One lysine stands out at this site: it is a charged residue in a neighborhood crowded with phenylalanines, so a binder must satisfy charge and grease side by side. It belongs to a DUF1311 domain-containing protein from Campylobacterota, a family named for its unknown function.

Target: MKKFLLLAIVSLAFADMKTSQIVAIDAIIQTYKSRLACLENNEANFCIDKFPLDQRSDTLAKTFAMSFPKAFYASKLQRDIKILEKQKLCFGRAVSEIEAKKCFNQF

The binder is a nanobody, which meets its target mainly through three loops, CDR1, CDR2 and CDR3.

Starting binder: QVQLVESGGGLVQPGGSLRLSCAASGFTFPIYFMAWFRQAPGKEREGVSWLAVDDGATTYVDSVKDRFTISRHNANNTVYLQMNMLKPEDTAIYYCAALVDIISLGGIGSELYWGQGTQVTVSS

Residues are numbered sequentially along each chain. The lysine is the target's Lys76. Around it lie Phe64, Phe68 and Phe72, with Arg79 and Asp80 nearby and Gln21, Ile25, Ile28, Leu84 and Phe104 further along. Every structure and every outcome here is computed, not measured: a model predicts each complex, and its confidence in the interface ranks the mutants. Each mutant is compared with the parent sequence, the best design so far.

Problem: How would binding to the target shift if the binder took on Ala35 to Arg? Ala35 is in CDR1, and the model finds no dependable placement for the starting binder, so its contacts are unknown.

Solution: It would probably weaken. Arg35 has no reliable placement either, so the contacts give no reason. The parent sequence stays.

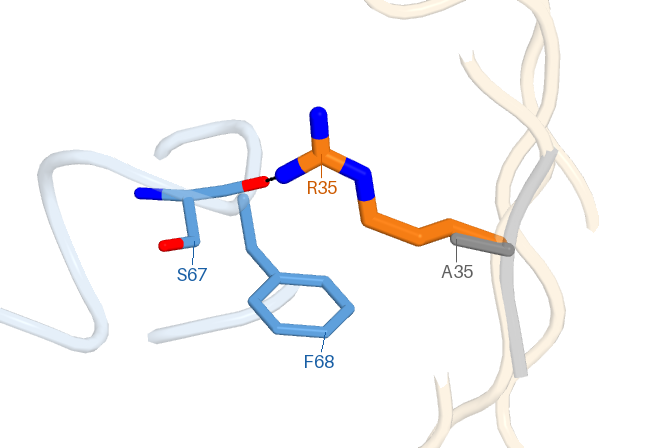
Binder Ala35 (gray) to Arg (orange) near the target's Ser67 and Phe68 (blue), with the old binder laid onto the new pose. Here and below, any dashes link polar atoms that lie close in one sampled model; the discussion ignores those that don't recur across predictions.

Problem: Can Asp54 to Trp be regarded as beneficial for engagement of the target? Asp54 is in CDR2, and its contacts are equally uncertain.

Solution: No, it is predicted to be inconsequential. The swap trades a small acid for a large aromatic, yet the pose remains unsettled and explains nothing. The parent sequence stays.

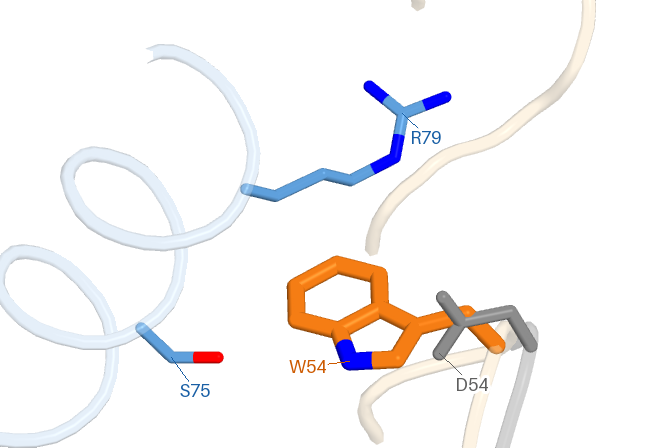
Binder Asp54 to Trp near the target's Ser75 and Arg79, with the old binder laid onto the new pose.

Problem: Does the pair Asp54 to Glu and Ser104 to Arg reduce the binder's affinity for the target? Ser104 is in CDR3; neither old residue has a trustworthy contact.

Solution: No, predicted affinity seems steady. Neither new side chain gains a dependable position, so the effect of each swap stays unknown. The parent sequence is kept.

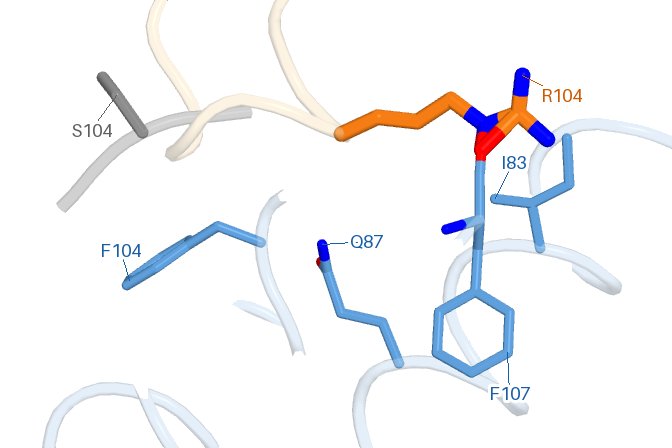
Binder Ser104 to Arg near the target's Ile83, Gln87, Phe104 and Phe107, with the old binder laid onto the new pose.

Problem: Describe the change in predicted affinity resulting from Phe33 to Tyr. Phe33 is in CDR1, still without a confident contact.

Solution: Predicted affinity rises. Tyr33 now rests against the target's Lys76 and Arg79. Tyrosine keeps the ring and adds a polar hydroxyl, which probably suits a charged neighborhood. This mutant becomes the parent sequence.

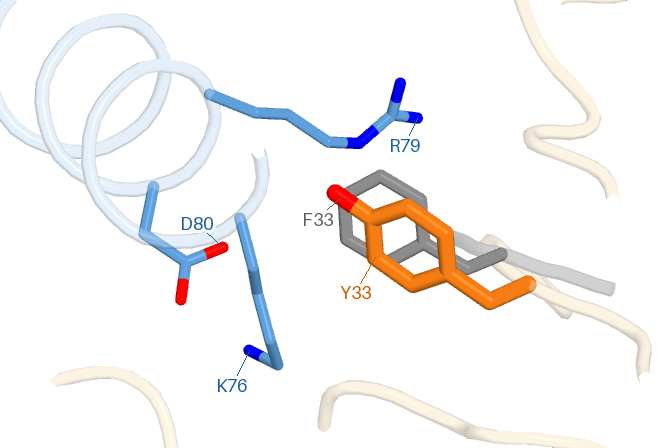
Binder Phe33 to Tyr beside the target's Lys76, Arg79 and Asp80.

Problem: Give me a call on Tyr33 to Trp: keep, cut, or indifferent? Tyr33 lies against the target's Lys76 and Arg79.

Solution: Indifferent; predicted binding is flat. Trp33 holds both contacts and adds Ser75. Another large aromatic with a polar group probably does much the same job. Tyr33 stays in the parent sequence.

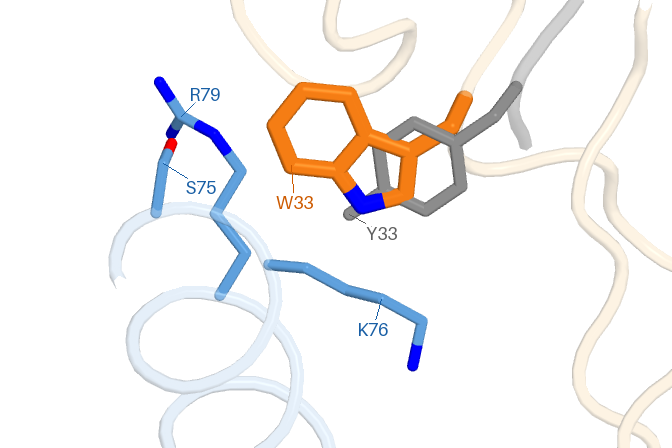
Binder Tyr33 to Trp beside the target's Ser75, Lys76 and Arg79.

Problem: How would binding shift if the binder took on Tyr33 to Met, Ser104 to Leu, Gly106 to Val and Gly107 to His? Tyr33 covers the target's Lys76 and Arg79. The other three, all in CDR3, make only light contacts: Ser104 with Phe104, Gly106 with Gln21, Ala24 and Ile28, and Gly107 with Ile28 and Leu84.

Solution: It would likely weaken. The model loses its dependable pose. Losing the aromatic ring or crowding the glycines could each contribute, but the swaps are not separated. The parent sequence stays.

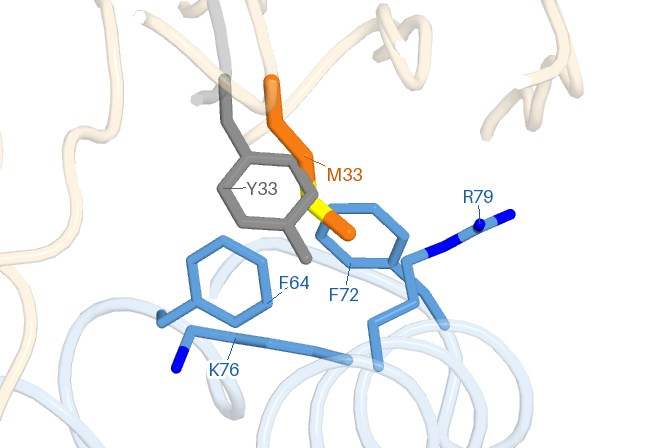
Binder Tyr33 to Met near the target's Phe64, Phe72, Lys76 and Arg79.

Problem: Can Pro30 to Ile, Trp50 to Tyr, Thr59 to Lys and Ser110 to Phe together be regarded as beneficial? In the parent sequence, Trp50 packs against the target's Phe68 and Phe72, and Thr59 against Phe72. Pro30 grazes Phe107, while Ser110 grazes Leu60 and Lys76.

Solution: No, the set is predicted to be detrimental. No reliable pose survives. A lysine facing phenylalanine is a plausible liability, though no single swap can be blamed. The parent sequence stays.

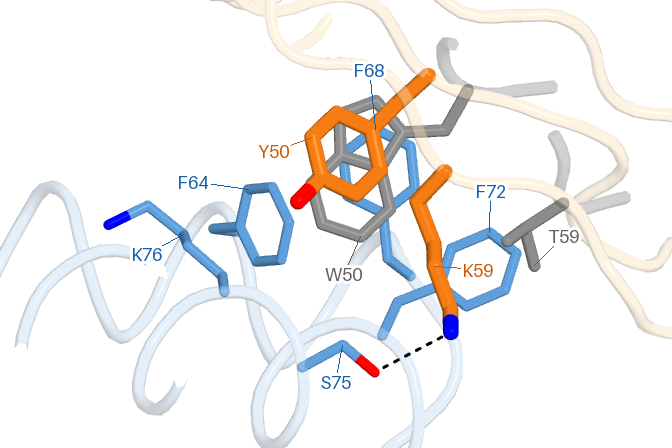
Binder Trp50 to Tyr and Thr59 to Lys near the target's Phe64, Phe68, Phe72, Ser75 and Lys76.

Problem: Does Tyr33 to Lys with Leu112 to Ile reduce the binder's affinity? Tyr33 touches the target's Lys76 and Arg79; Leu112, in CDR3, packs on Leu60 and Phe64.

Solution: Yes, predicted affinity seems to decrease, and the confident pose disappears. A positive Lys33 would probably be repelled by two positive neighbors, but the share owed to Leu112 is unknown. The parent sequence stays.

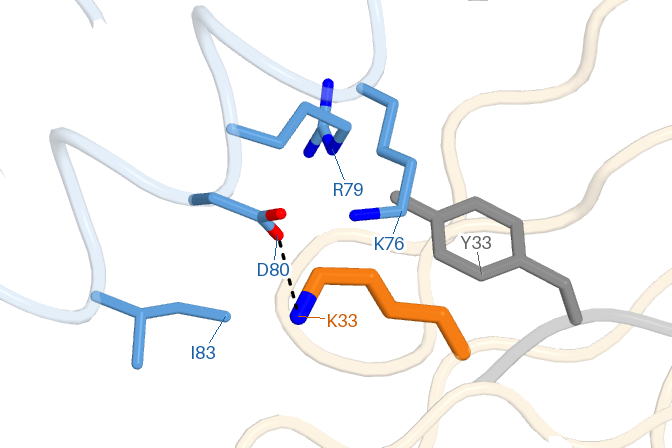
Binder Tyr33 to Lys near the target's Lys76, Arg79, Asp80 and Ile83.

Problem: Describe the change in predicted affinity resulting from Ala35 to Phe with Trp50 to Gly. Ala35 only skims the target's Phe68, while Trp50 packs on Phe68 and Phe72.

Solution: Predicted affinity rises by a large margin. The pose shifts: Phe35 packs on Phe64, Phe68 and Phe72, while Gly50 merely grazes Phe68. Tyr33 gains a hydrogen bond to Asp80. Removing one bulky ring probably makes room for another, though the swaps are tested only together. Both enter the parent sequence.

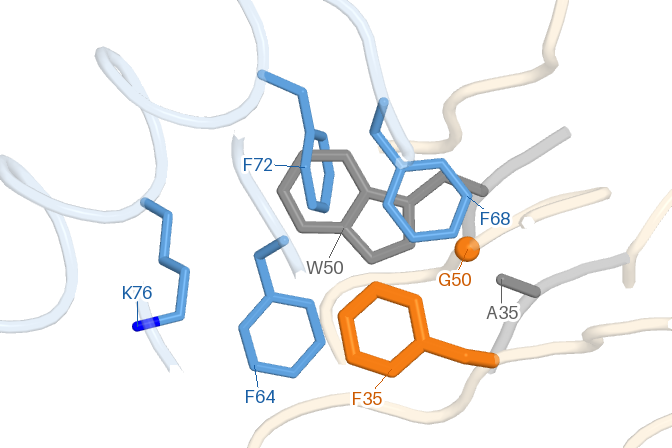
Binder Trp50 to Gly and Ala35 to Phe near the target's Phe64, Phe68, Phe72 and Lys76.

Problem: Give me a call on Leu99 to Arg with Ser110 to Gly: keep, cut, or indifferent? Both are in CDR3. Leu99 packs on the target's Phe64, and the backbone of Ser110 hydrogen-bonds to Arg56.

Solution: Cut; predicted binding worsens greatly. Arg99 sits near Lys76, like charge against like, which probably hurts. Gly110 loses the bond to Arg56 and only brushes Leu60, so the blame may be shared. The parent sequence stays.

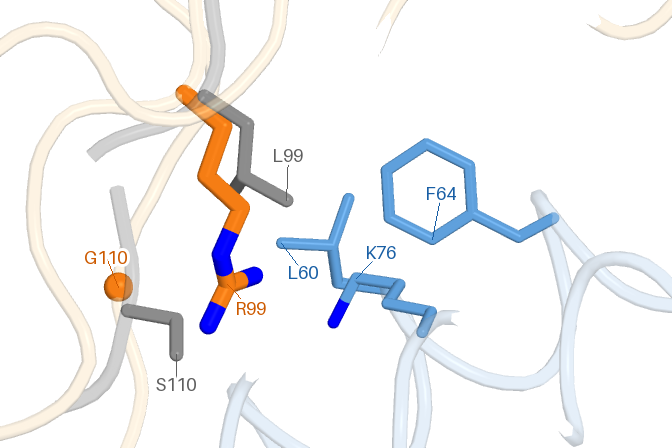
Binder Leu99 to Arg and Ser110 to Gly near the target's Leu60, Phe64 and Lys76.

Problem: How would binding shift if the binder took on Phe35 to Leu? Phe35 packs on the target's Phe64, Phe68 and Phe72.

Solution: It would probably strengthen. Leu35 keeps Phe64 and Phe68 but gives up Phe72. Nearby, Tyr33 reaches Phe64, and Tyr32 trades Phe107 for Arg79 and Asp80. A smaller greasy side chain may simply fit better here. Leu35 joins the parent sequence.

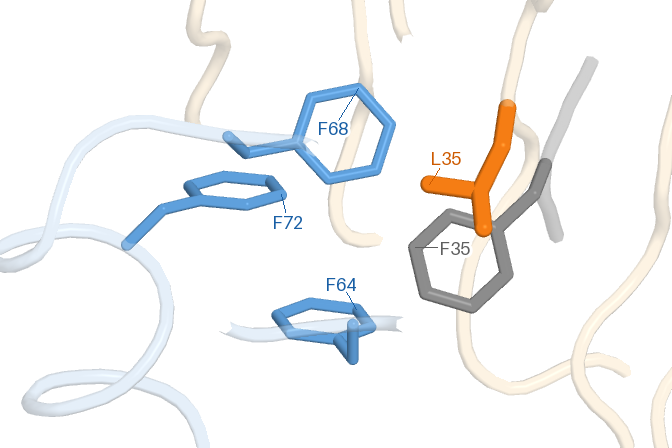
Binder Phe35 to Leu near the target's Phe64, Phe68 and Phe72.

Problem: Can Ser104 to Asn be regarded as beneficial? The side chain of the binder's Ser104 hydrogen-bonds to the backbone of the target's Phe104.

Solution: No, it is predicted to be inconsequential. Asn104 loses that bond and packs on Phe107 instead, while Tyr32 lets go of Arg79 and Asp80. Gains and losses may roughly cancel. The parent sequence stays.

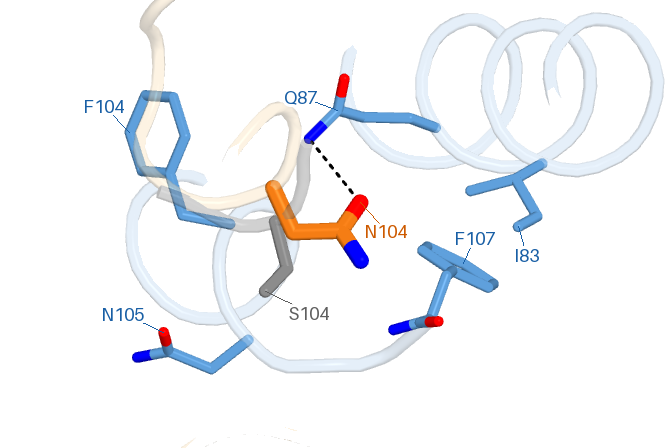
Binder Ser104 to Asn near the target's Ile83, Gln87, Phe104, Asn105 and Phe107.

Problem: Does Ile103 to Leu with Ser104 to Asp reduce the binder's affinity? Ile103, in CDR3, packs on the target's Asp80 and Leu84; Ser104 bonds to the backbone of Phe104.

Solution: No, predicted affinity seems steady. Both new residues make only light contacts, Leu103 with Phe104 and Asn105, Asp104 with Phe104. The contacts look poorer, so they don't explain the level result. The parent sequence stays.

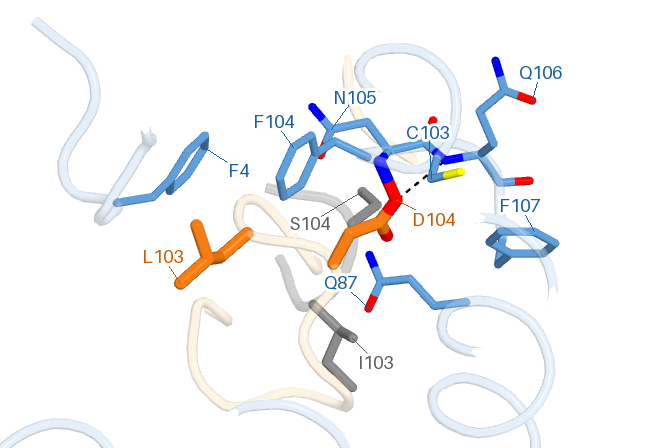
Binder Ile103 to Leu and Ser104 to Asp near the target's Phe4, Gln87, Cys103, Phe104, Asn105, Gln106 and Phe107.

Problem: Describe the change in predicted affinity resulting from Ile103 to Leu alone. Ile103 packs on the target's Asp80 and Leu84.

Solution: Predicted affinity holds steady. Leu103 lightly touches Gln87, Phe104 and Asn105 instead. The two side chains are equal in size and greasiness, which probably explains the tolerance. The parent sequence keeps Ile103.

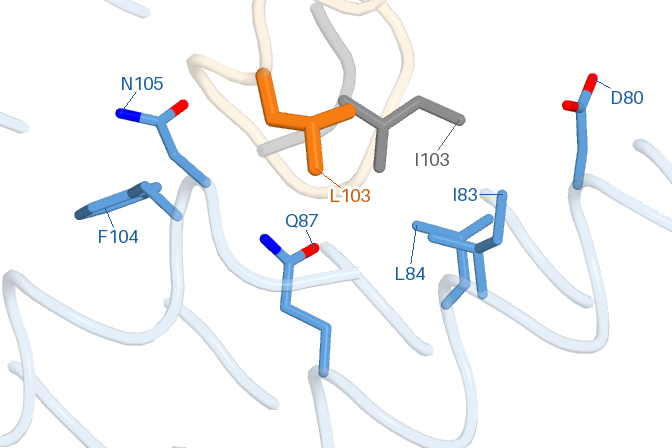
Binder Ile103 to Leu near the target's Asp80, Ile83, Leu84, Gln87, Phe104 and Asn105.

Problem: Give me a call on Val53 to Pro, Leu99 to Phe, Ile103 to Leu and Ser104 to Asp: keep, cut, or indifferent? Val53, in CDR2, has no steady contact. Leu99 packs on the target's Leu60, Ile103 on Asp80 and Leu84, and Ser104 bonds to the backbone of Phe104.

Solution: Keep; predicted binding improves. Pro53 packs on Arg79; Phe99 covers Leu60, Phe64 and Lys76; Leu103 reaches Ile25, Leu84, Gln87 and Phe104; the backbone of Asp104 bonds to Gln21. Asp101 also forms a salt bridge with Lys76. Since the 103 and 104 pair alone changes nothing, Pro53, Phe99 or the full combination probably matters. All four swaps enter the parent sequence.

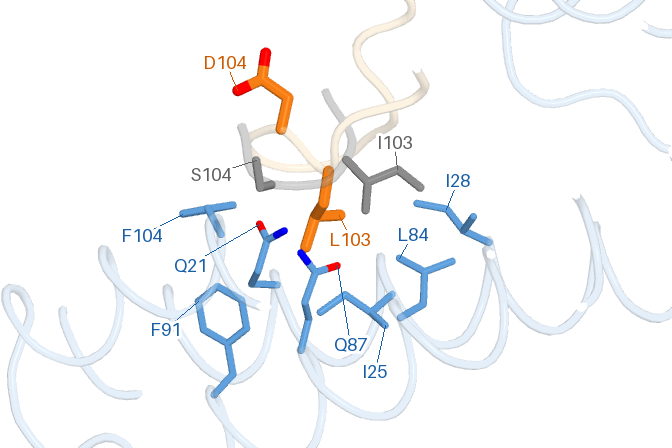
Binder Ile103 to Leu and Ser104 to Asp near the target's Gln21, Ile25, Ile28, Leu84, Gln87, Phe91 and Phe104.

Problem: How would binding shift if the binder took on Asp101 to Tyr and Ser110 to Tyr? Asp101 pairs with the target's Lys76 but lies close to Asp80. Ser110 packs on Ser57 and Leu60, with its backbone bonded to Arg56.

Solution: It would likely weaken. Tyr101 packs on Ile83 and Phe107, and Tyr110 keeps the Arg56 bond and adds one to Asp80. Losing the charge pairing with Lys76 is a likely cost, but the swaps are not separated. The parent sequence stays.

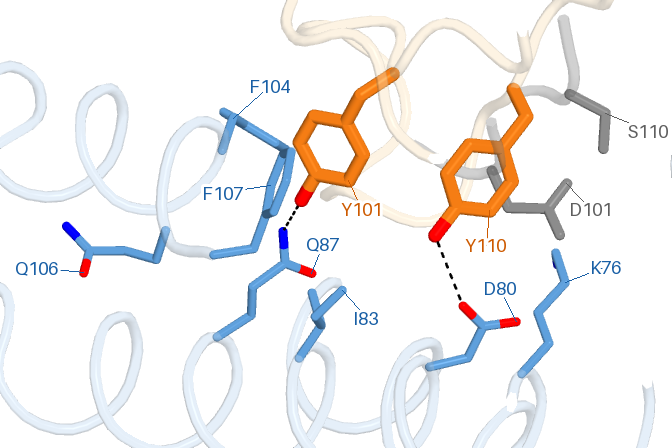
Binder Ser110 to Tyr and Asp101 to Tyr near the target's Lys76, Asp80, Ile83, Gln87, Phe104, Gln106 and Phe107.

Problem: Can Tyr33 to Phe with Gly50 to Trp be regarded as beneficial? Tyr33 packs on the target's Phe64, Phe72 and Lys76; Gly50 barely meets Phe68 and Phe72.

Solution: No, the pair is predicted to be strongly detrimental. Phe33 keeps only Arg79, Trp50 packs on Phe64, and Phe99 loses Phe64. The bulk of Trp50 probably displaces its neighbors, though Phe33 may contribute. The parent sequence stays.

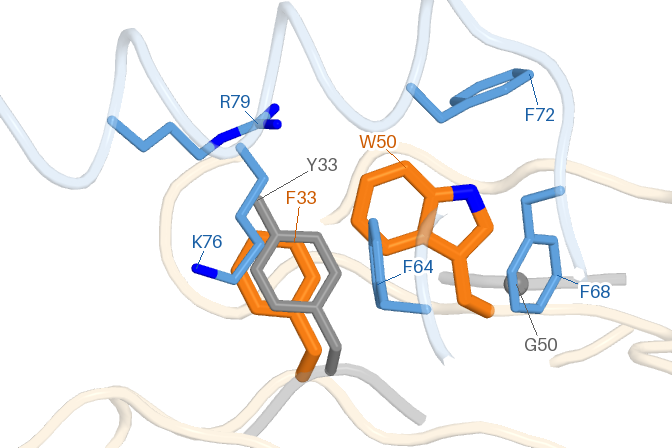
Binder Tyr33 to Phe and Gly50 to Trp near the target's Phe64, Phe68, Phe72, Lys76 and Arg79.

Problem: Does Leu105 to Ile with Ile108 to Lys reduce the binder's affinity? Both are in CDR3: Leu105 packs on the target's Phe104, and Ile108 on Ile28.

Solution: Yes, predicted affinity seems to decrease. Ile105 keeps Phe104 and adds Ile25, but Lys108 has no steady contact, and Leu103 loses Ile25, Leu84 and Gln87. A charged lysine probably suits this greasy patch poorly. The parent sequence stays.

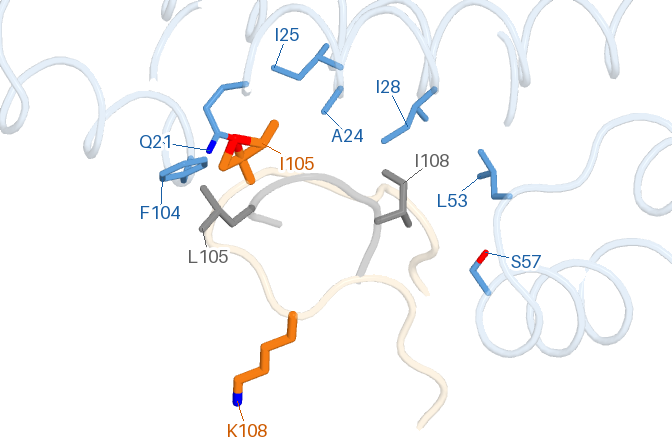
Binder Leu105 to Ile and Ile108 to Lys near the target's Gln21, Ala24, Ile25, Ile28, Leu53, Ser57 and Phe104.

Problem: Describe the change in predicted affinity resulting from Thr59 to Val. Thr59, in CDR2, packs on the target's Phe68 and Phe72.

Solution: Predicted affinity falls. Val59 keeps both contacts and adds Pro69, so the contacts do not explain the loss. The parent sequence keeps Thr59.

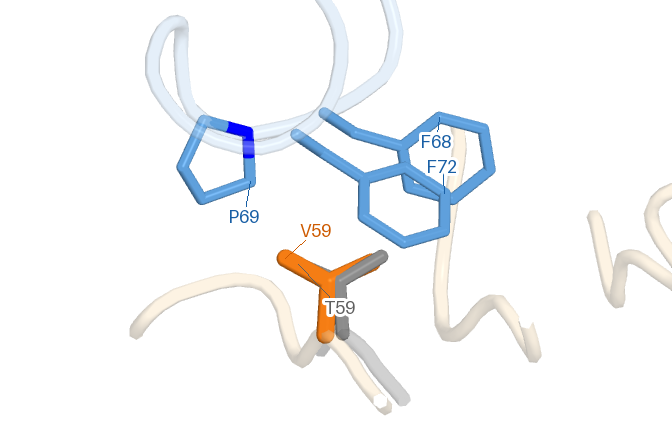
Binder Thr59 to Val near the target's Phe68, Pro69 and Phe72.

The overall best is therefore the parent sequence carrying Tyr33, Leu35, Gly50, Pro53, Phe99, Leu103 and Asp104. It is predicted to be far better than the starting binder, with a confident interface.

Final binder: QVQLVESGGGLVQPGGSLRLSCAASGFTFPIYYMLWFRQAPGKEREGVSGLAPDDGATTYVDSVKDRFTISRHNANNTVYLQMNMLKPEDTAIYYCAAFVDILDLGGIGSELYWGQGTQVTVSS

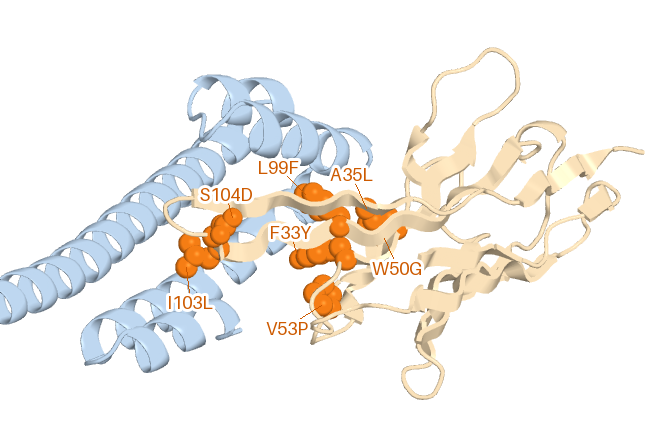
The whole final complex, with the target in pale blue, the binder in pale orange, and side chains that differ from the start as orange spheres.

What does this target want from a binder? Around the target's Phe64, Phe68 and Phe72, the predictions favor a greasy, mid-sized residue at binder position 35, with leucine ahead of phenylalanine, and glycine at 50, where bulk looks risky in the final pose. Position 33 favors a large aromatic with a polar group, tyrosine or tryptophan, beside Lys76 and Arg79; lysine there looks unwise, though it is tested only alongside another swap.

In CDR3, position 99 favors a greasy side chain, and positive charge near Lys76 is best avoided. Asp101 offers that lysine a partner, despite lying close to Asp80. Position 103 accepts isoleucine or leucine, and 104 tolerates several polar residues. Leu105, Ile108 and Leu112 supply greasy contacts worth keeping, and lysine at 108 is a doubtful choice. Serine at 110 is the safest option, since each replacement appears in a weaker combination. In CDR2, Thr59 is worth preserving even against close mimics, while Pro53 and Asp54 both meet Arg79, the aspartate through a salt bridge. In short, the predictions favor fitted greasy contacts on the phenylalanines and negative or polar aromatic partners for the positive residues.